Researcher: The target is a TriTu family immunity protein from Capnocytophaga.

Target sequence: MNTLSMIDVEPFIKEVLEKKIPEENIRSFGEHNQGIVVDFETETHLKRFTVWRDYLRCDYEALCIATDELSVYESEEFDNVEQLIGIFDRFYHNVSPSS

Starting minibinder sequence: MSESEEERIRREALREVHRGIMNAYGSIRQLEREGKKEEAEAIRKYAEEMIEVLKRIDDPEFVEKVLRSLPRELRREVERLMRQ

Folding the sequences together gives this model.
């Protein structure tokens, strides 16, 4: 059991907000009790990336705007901030052009 | 996407249950760190009620998907509660 987060996610926050998502596409960014939620939009999808800091796990999901249907929902573990950034990169790049 | 409506409904349900469990136990951990034991206990009872509903659905395949979506320590806790 992990009673305190052992990973500083500030590098993830900085990388995502400053370098990966154009500011105009960010719908919201927020910290909550257990982690971080980033909502962003593409032409076709509303996307959410959730980081559960205390459990070293992230979720990613995509809602098709035209149909209001959830087309992607996945959850993955990470061991360090570099893996977390990599998961986000895969989700952001691999889904954006087609979805 | 060529998937059935049933697959979409299951995905939505998985999302709701997974996020509900993660939110509940994350809140419990945070409240306990802050010394707010009564508030943490209230959330714990809510989480146990959600797991009781999951148990009563009696859908082993869905339950397995939920469990696999959880961190190891939460998986063990949910499994323990479901055996009660």

Modeller: Every structure and outcome here is computed, and none is measured.

Researcher: The first mutant has methionine in place of Arg11, asparagine in place of His18 and valine in place of Met22. On the target, the binder's Arg11 contacts Leu70, Ser71 and Tyr73, its His18 contacts Asp59 and Tyr73, and its Met22 lies against Trp52 and Tyr55. True or false: it binds less tightly than the reference, our best design so far.

Modeller: True, far less tightly than the starting design, by prediction. No reliable pose emerges, and the three edits cannot be judged separately.

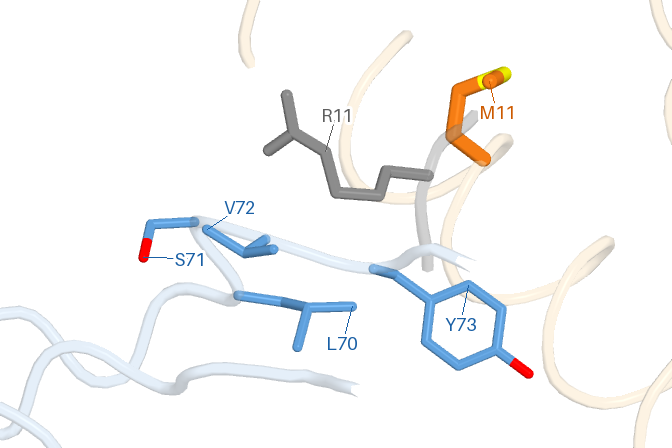
Methionine (orange) in place of Arg11 (gray), overlaid on the reference pose, with target Leu70, Ser71 and Tyr73 in blue. These views use one predicted model apiece and draw its polar contacts as dashes; the discussion ignores those that don't recur across predictions.

Researcher: Next come methionine in place of Arg15, threonine in place of Gly26 and proline in place of Gln30. The originals respectively form a salt bridge with target Glu61, graze target Gln34 and Tyr55, and touch target Asn33. How would you classify this mutant?

Modeller: As strongly affinity-reducing in the prediction, with no dependable pose. Losing a charge pair and putting proline in the first helix could both contribute.

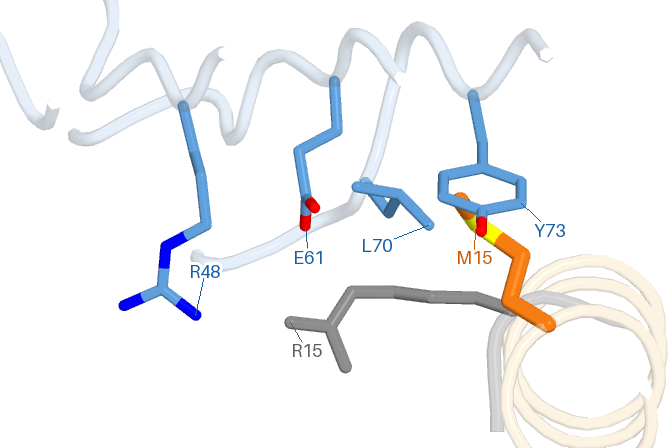
Methionine in place of Arg15, overlaid near target Arg48, Glu61, Leu70 and Tyr73.

Researcher: Take tryptophan in place of His18, glutamine in place of Pro71 and methionine in place of Glu73. The histidine hydrogen-bonds to target Asp59, the loop proline rests on target Tyr55 and Arg57, and the glutamate skims that tyrosine. Is binding worse?

Modeller: Yes, it is predicted to be worse. The binder's placement is uncertain, so contacts cannot say why.

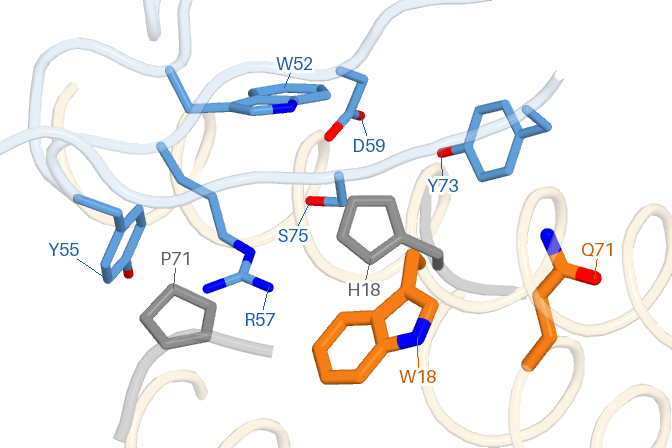
Tryptophan in place of His18 and glutamine in place of Pro71, overlaid near target Tyr55, Arg57, Asp59 and Tyr73.

Researcher: Does tryptophan in place of Gly26, which grazes target Gln34 and Tyr55, push affinity up or down?

Modeller: Far down, as modelled, with no convincing pose. The first helix probably lies too close to the target here to admit a large ring.

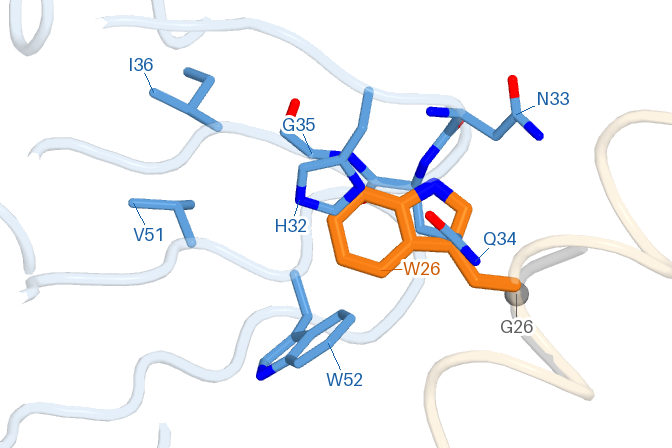
Tryptophan in place of Gly26, overlaid near target Asn33, Gln34 and Trp52.

Researcher: Consider asparagine in place of Arg11, tyrosine in place of Gly26 and aspartate in place of Arg68. Binder Arg11 hydrogen-bonds to target Leu70's backbone, the glycine brushes target Gln34, and binder Arg68's backbone bonds to target Arg57. Should this enhance or reduce affinity?

Modeller: It is expected to reduce it greatly. The pose is unresolved; crowding at binder position 26 is one possible cause.

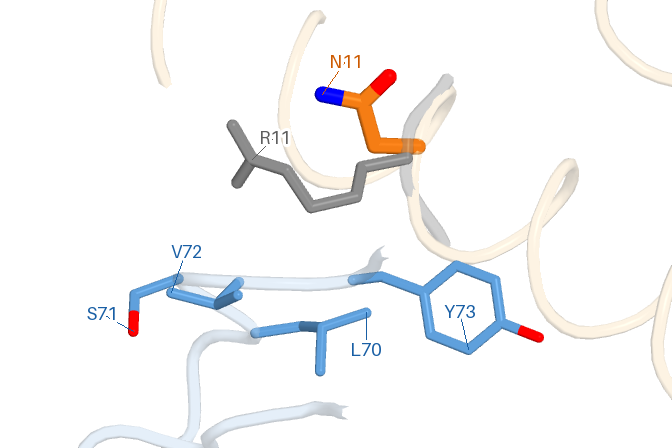
Asparagine in place of Arg11, overlaid near target Leu70, Ser71 and Tyr73.

Researcher: Characterise aspartate in place of Arg15 alone. The arginine pairs with target Glu61 and touches target Leu70 and Tyr73, although it sits near the target's like-charged Arg48.

Modeller: Very unfavourable: predicted binding suffers badly, and no clear pose remains. Aspartate probably turns attraction to that glutamate into repulsion.

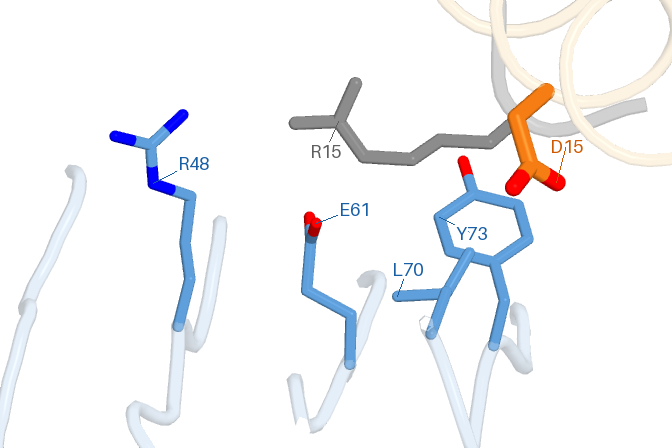
Aspartate in place of Arg15, overlaid near target Arg48 and Glu61.

Researcher: Now valine in place of Arg19, threonine in place of Ser27 and isoleucine in place of Leu74. The arginine bonds to target Thr50, Asp59 and Glu61, the serine bonds to target Gln34, and the leucine touches target Tyr55. True or false: binding weakens.

Modeller: True, in the prediction. The geometry is uncertain, but valine cannot keep the arginine's salt bridges, which may contribute.

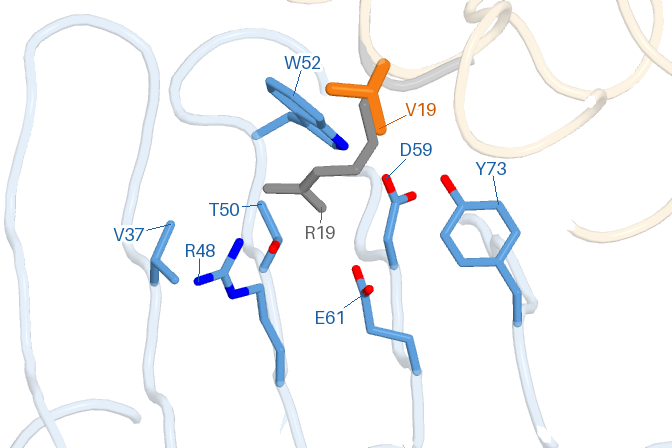
Valine in place of Arg19, with target Thr50, Asp59 and Glu61.

Researcher: How would you classify isoleucine in place of the binder's Leu70, a loop residue in faint contact with target Arg57?

Modeller: As affinity-reducing, by computation. Isoleucine keeps that faint contact. Elsewhere, binder His18 gains a hydrogen bond to target Tyr73, but binder Arg8 loses its salt bridge and binder Arg11 some packing. Branching nearer the backbone may shift how the binder sits.

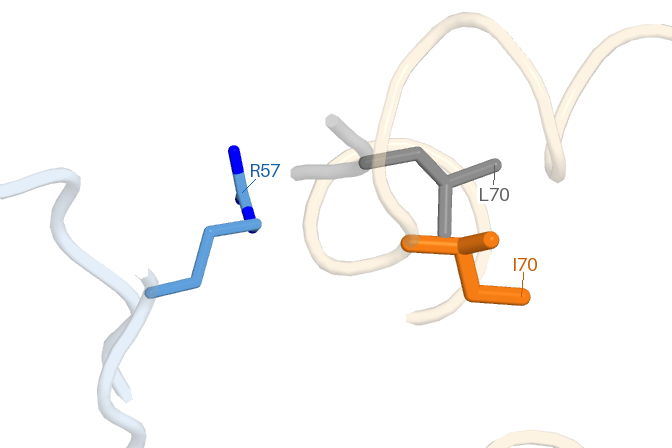
Isoleucine in place of binder Leu70, with target Arg57.

Researcher: Take alanine in place of His18, glutamate in place of Asn23 and proline in place of Arg72. The histidine meets target Asp59 and Tyr73, the asparagine meets target Trp52, and the arginine has no lasting partner. Is this worse than the reference?

Modeller: Yes, predicted binding is much worse, without a trustworthy pose. Lost histidine contacts, added negative charge or the proline's rigidity could each matter.

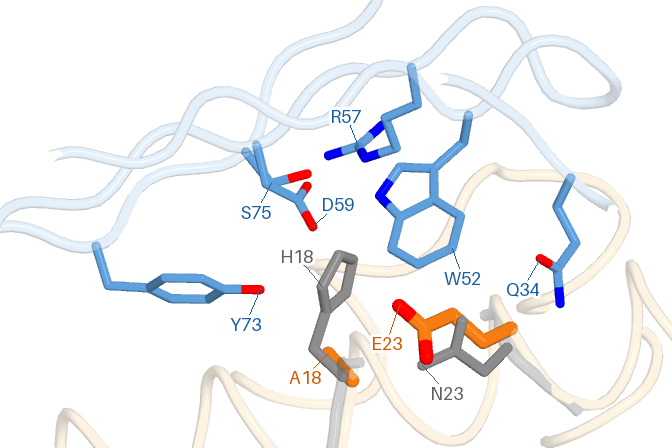
Glutamate in place of Asn23 and alanine in place of His18, overlaid near target Trp52, Asp59 and Tyr73.

Researcher: Next are threonine in place of Met22, lysine in place of Tyr25 and methionine in place of Arg33. The originals respectively lie against target Trp52 and Tyr55, skim that tyrosine, and pair with target Asp54. Does affinity go up or down?

Modeller: Sharply down, as computed, and the placement is unclear. Short, polar threonine may cover the aromatic rings poorly, though its effect is not isolated.

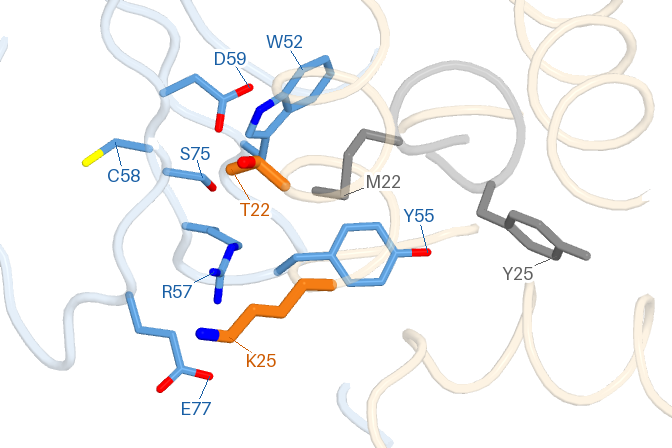
Threonine in place of Met22 and lysine in place of Tyr25, overlaid near target Trp52 and Tyr55.

Researcher: Is glycine in place of Arg11, which contacts target Leu70, Ser71 and Tyr73, expected to enhance or reduce affinity?

Modeller: It is expected to reduce it, leaving no reliable pose. Glycine removes the side chain and tends to loosen helices; either could be responsible.

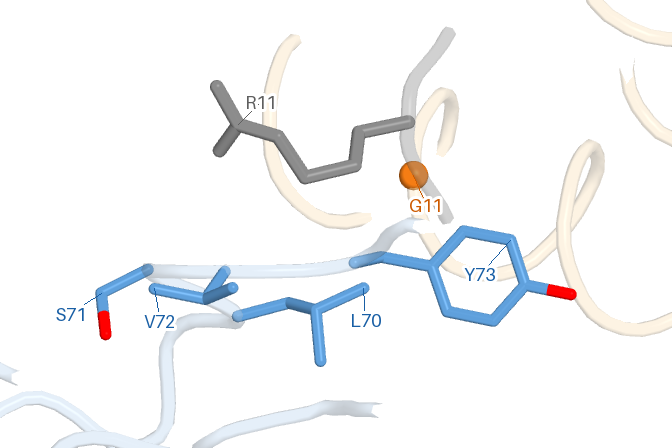
Glycine in place of Arg11, with target Leu70, Ser71 and Tyr73.

Researcher: Characterise asparagine in place of both Tyr25 and Ser69, with serine in place of Glu73. Binder Tyr25 and Glu73 brush target Tyr55, while binder Ser69's backbone hydrogen-bonds to target Arg57.

Modeller: Very unfavourable for modelled binding. The pose is unresolved, and those modest contacts do not explain so large a loss.

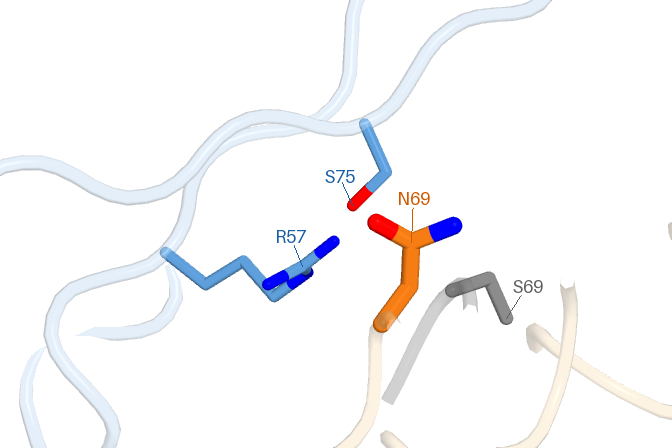
Asparagine in place of Ser69, overlaid near target Arg57 and Ser75.

Researcher: Now leucine in place of Ser69, in the third helix, with that backbone bond to target Arg57. True or false: this mutant binds less tightly.

Modeller: False; it is predicted to bind more tightly and becomes the reference. Leucine keeps the bond and settles against target Tyr73 and Glu74, so added nonpolar contact probably helps. Binder His18 and Lys65 gain hydrogen bonds to that tyrosine. Binder Arg8 switches from target Glu69 to Asp68, and binder Arg11 loses its bond to target Leu70.

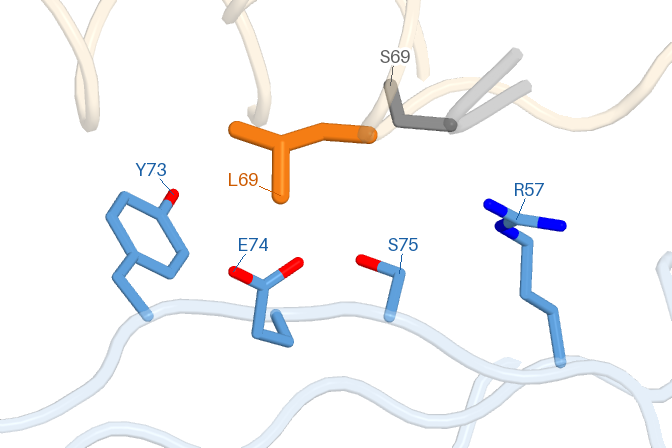
Leucine in place of Ser69, with target Arg57, Tyr73 and Glu74.

Researcher: With Leu69 carried forward, classify arginine in place of Gly26, which lightly touches target Gln34 and Tyr55.

Modeller: Affinity-reducing, by prediction. Arginine reaches target Asn33, Gln34 and Trp52, but among other shifts, binder Asn23 leaves target Trp52 and binder Leu14 leaves target Tyr73. Making room for it seems to cost more than its contacts repay.

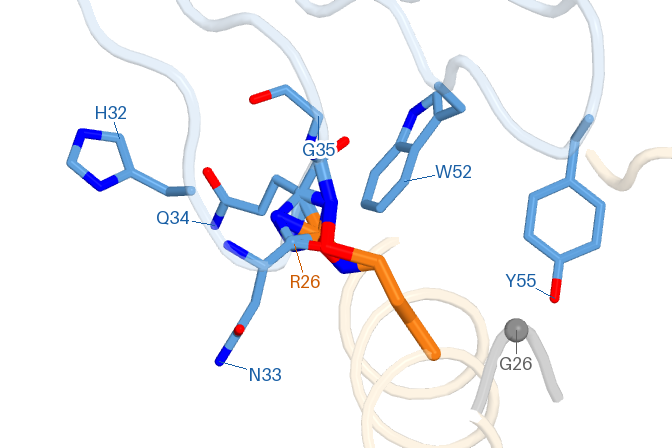
Arginine in place of Gly26, with target Asn33, Gln34 and Trp52.

Researcher: Is binding worse with leucine in place of Arg15, which still pairs with target Glu61 near target Arg48?

Modeller: Yes, far worse as modelled, with no settled pose. Since a neutral replacement also hurts, the salt bridge probably outweighs the nearby repulsion.

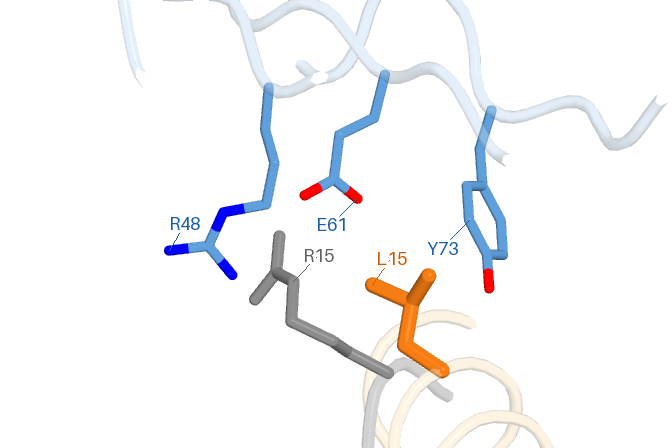
Leucine in place of Arg15, with target Arg48, Glu61 and Tyr73.

Researcher: Consider valine in place of Leu14, asparagine in place of Arg29 and glutamine in place of binder Leu70. The first original touches target Tyr73, the second target Asp54 and Tyr55, and the third grazes target Arg57. Which way does affinity move?

Modeller: Steeply down, in the prediction. Shorter side chains may miss the tyrosines, but without a dependable pose that is conjecture.

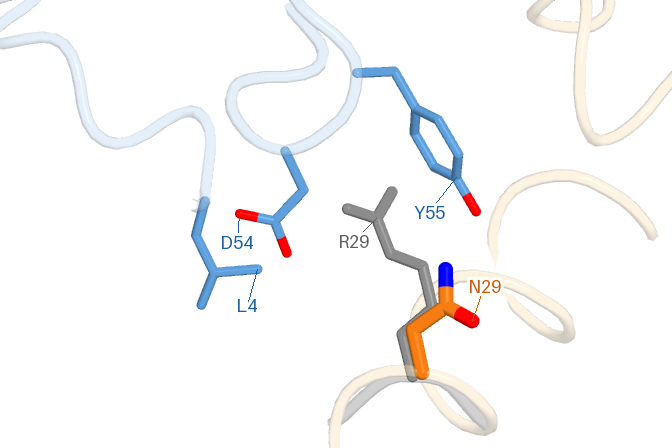
Asparagine in place of Arg29, overlaid near target Asp54 and Tyr55.

Researcher: Take lysine in place of Arg19, tryptophan in place of Arg29 and tyrosine in place of Ile43. Binder Arg19 now bonds to target Thr50 and Glu61, binder Arg29 contacts target Asp54 and Tyr55, and the isoleucine has no steady target partner. Is this enhancing or reducing?

Modeller: It is expected to enhance affinity, and all three edits enter the reference. Lysine keeps both bonds, adds a salt bridge to target Asp59 and touches target Trp52. Tryptophan rests on target Tyr55 without the bond to Asp54, while the new tyrosine makes no lasting contact. Binder Arg11 also gains target Leu63 and Asp68. Better charge pairing and aromatic packing are plausible, but no edit can be credited alone.

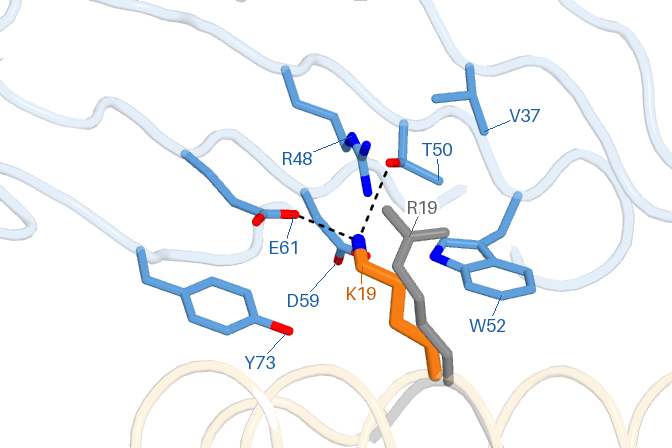
Lysine in place of Arg19, with target Thr50, Trp52, Asp59 and Glu61.

Researcher: Characterise tyrosine in place of Arg15, serine in place of Asn23 and histidine in place of binder Leu70. The originals meet target Glu61, Trp52 and, faintly, Arg57, respectively.

Modeller: Very unfavourable: computed binding falls steeply, and the pose is uncertain. Losing the salt bridge would fit the earlier Arg15 mutants, though the other edits may contribute.

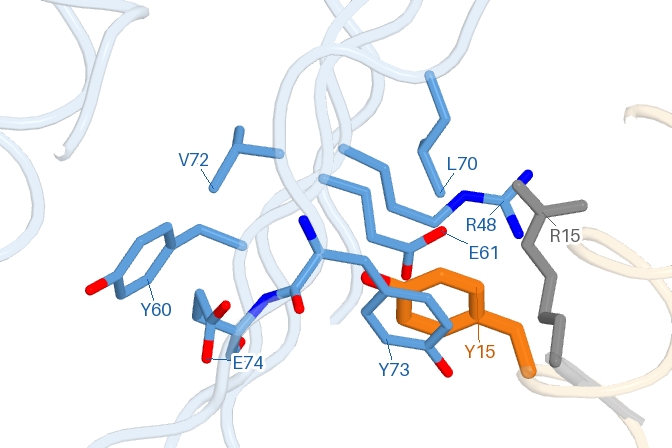
Tyrosine in place of Arg15, overlaid near target Arg48, Glu61 and Tyr73.

Researcher: Now alanine in place of Lys65. This third-helix lysine lies against target Tyr73, hydrogen-bonds to its backbone and pairs with target Glu74. True or false: binding weakens.

Modeller: True, and greatly, by prediction. Alanine makes no steady contact, and binder Arg11 trades target Leu63 and Asp68 for a bond to target Leu70, while binder Arg8 regains target Glu69. The lysine's reach and charge probably help seat the whole binder.

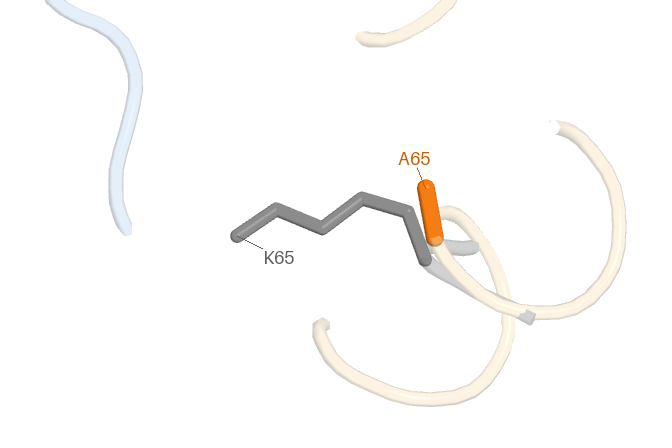
Alanine in place of Lys65, with the reference binder overlaid on the mutant's pose and no target residue near enough to draw.

Researcher: Which design is best overall?

Modeller: The one with lysine in place of Arg19, tryptophan in place of Arg29, tyrosine in place of Ile43 and leucine in place of Ser69. It is predicted to bind far better than the start.

Its sequence: MSESEEERIRREALREVHKGIMNAYGSIWQLEREGKKEEAEAYRKYAEEMIEVLKRIDDPEFVEKVLRLLPRELRREVERLMRQ

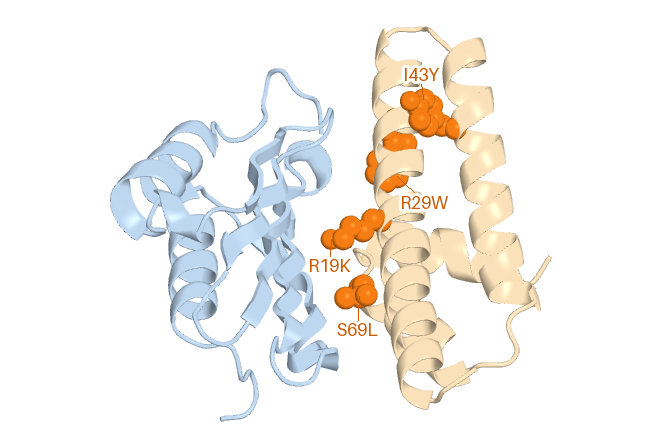
The whole complex, with the target pale blue, the binder pale orange and the changed side chains as orange spheres.

Researcher: What does this target want from a binder?

Modeller: The predictions favor long, positive side chains facing its acidic strands: binder Arg8 and Arg11 at target Asp68, binder Arg15 at target Glu61, binder Lys19 at target Asp59 and Glu61, and binder Lys65 at target Glu74. Single edits support Arg11 and especially Arg15 and Lys65.

They also favor covering the target's aromatic rings, mostly with nonpolar side chains. Binder Leu14, His18 and Leu69 meet target Tyr73, with Leu69 the only gain traced to one edit. Binder Met22 and Asn23 meet target Trp52, and binder Met22, Trp29, Pro71 and Leu74 surround target Tyr55, though the evidence there comes from combined edits.

In the binder, they disfavor bulk in place of Gly26, loss of positive charge at positions 11, 15 or 65, and even the modest change to isoleucine in place of Leu70.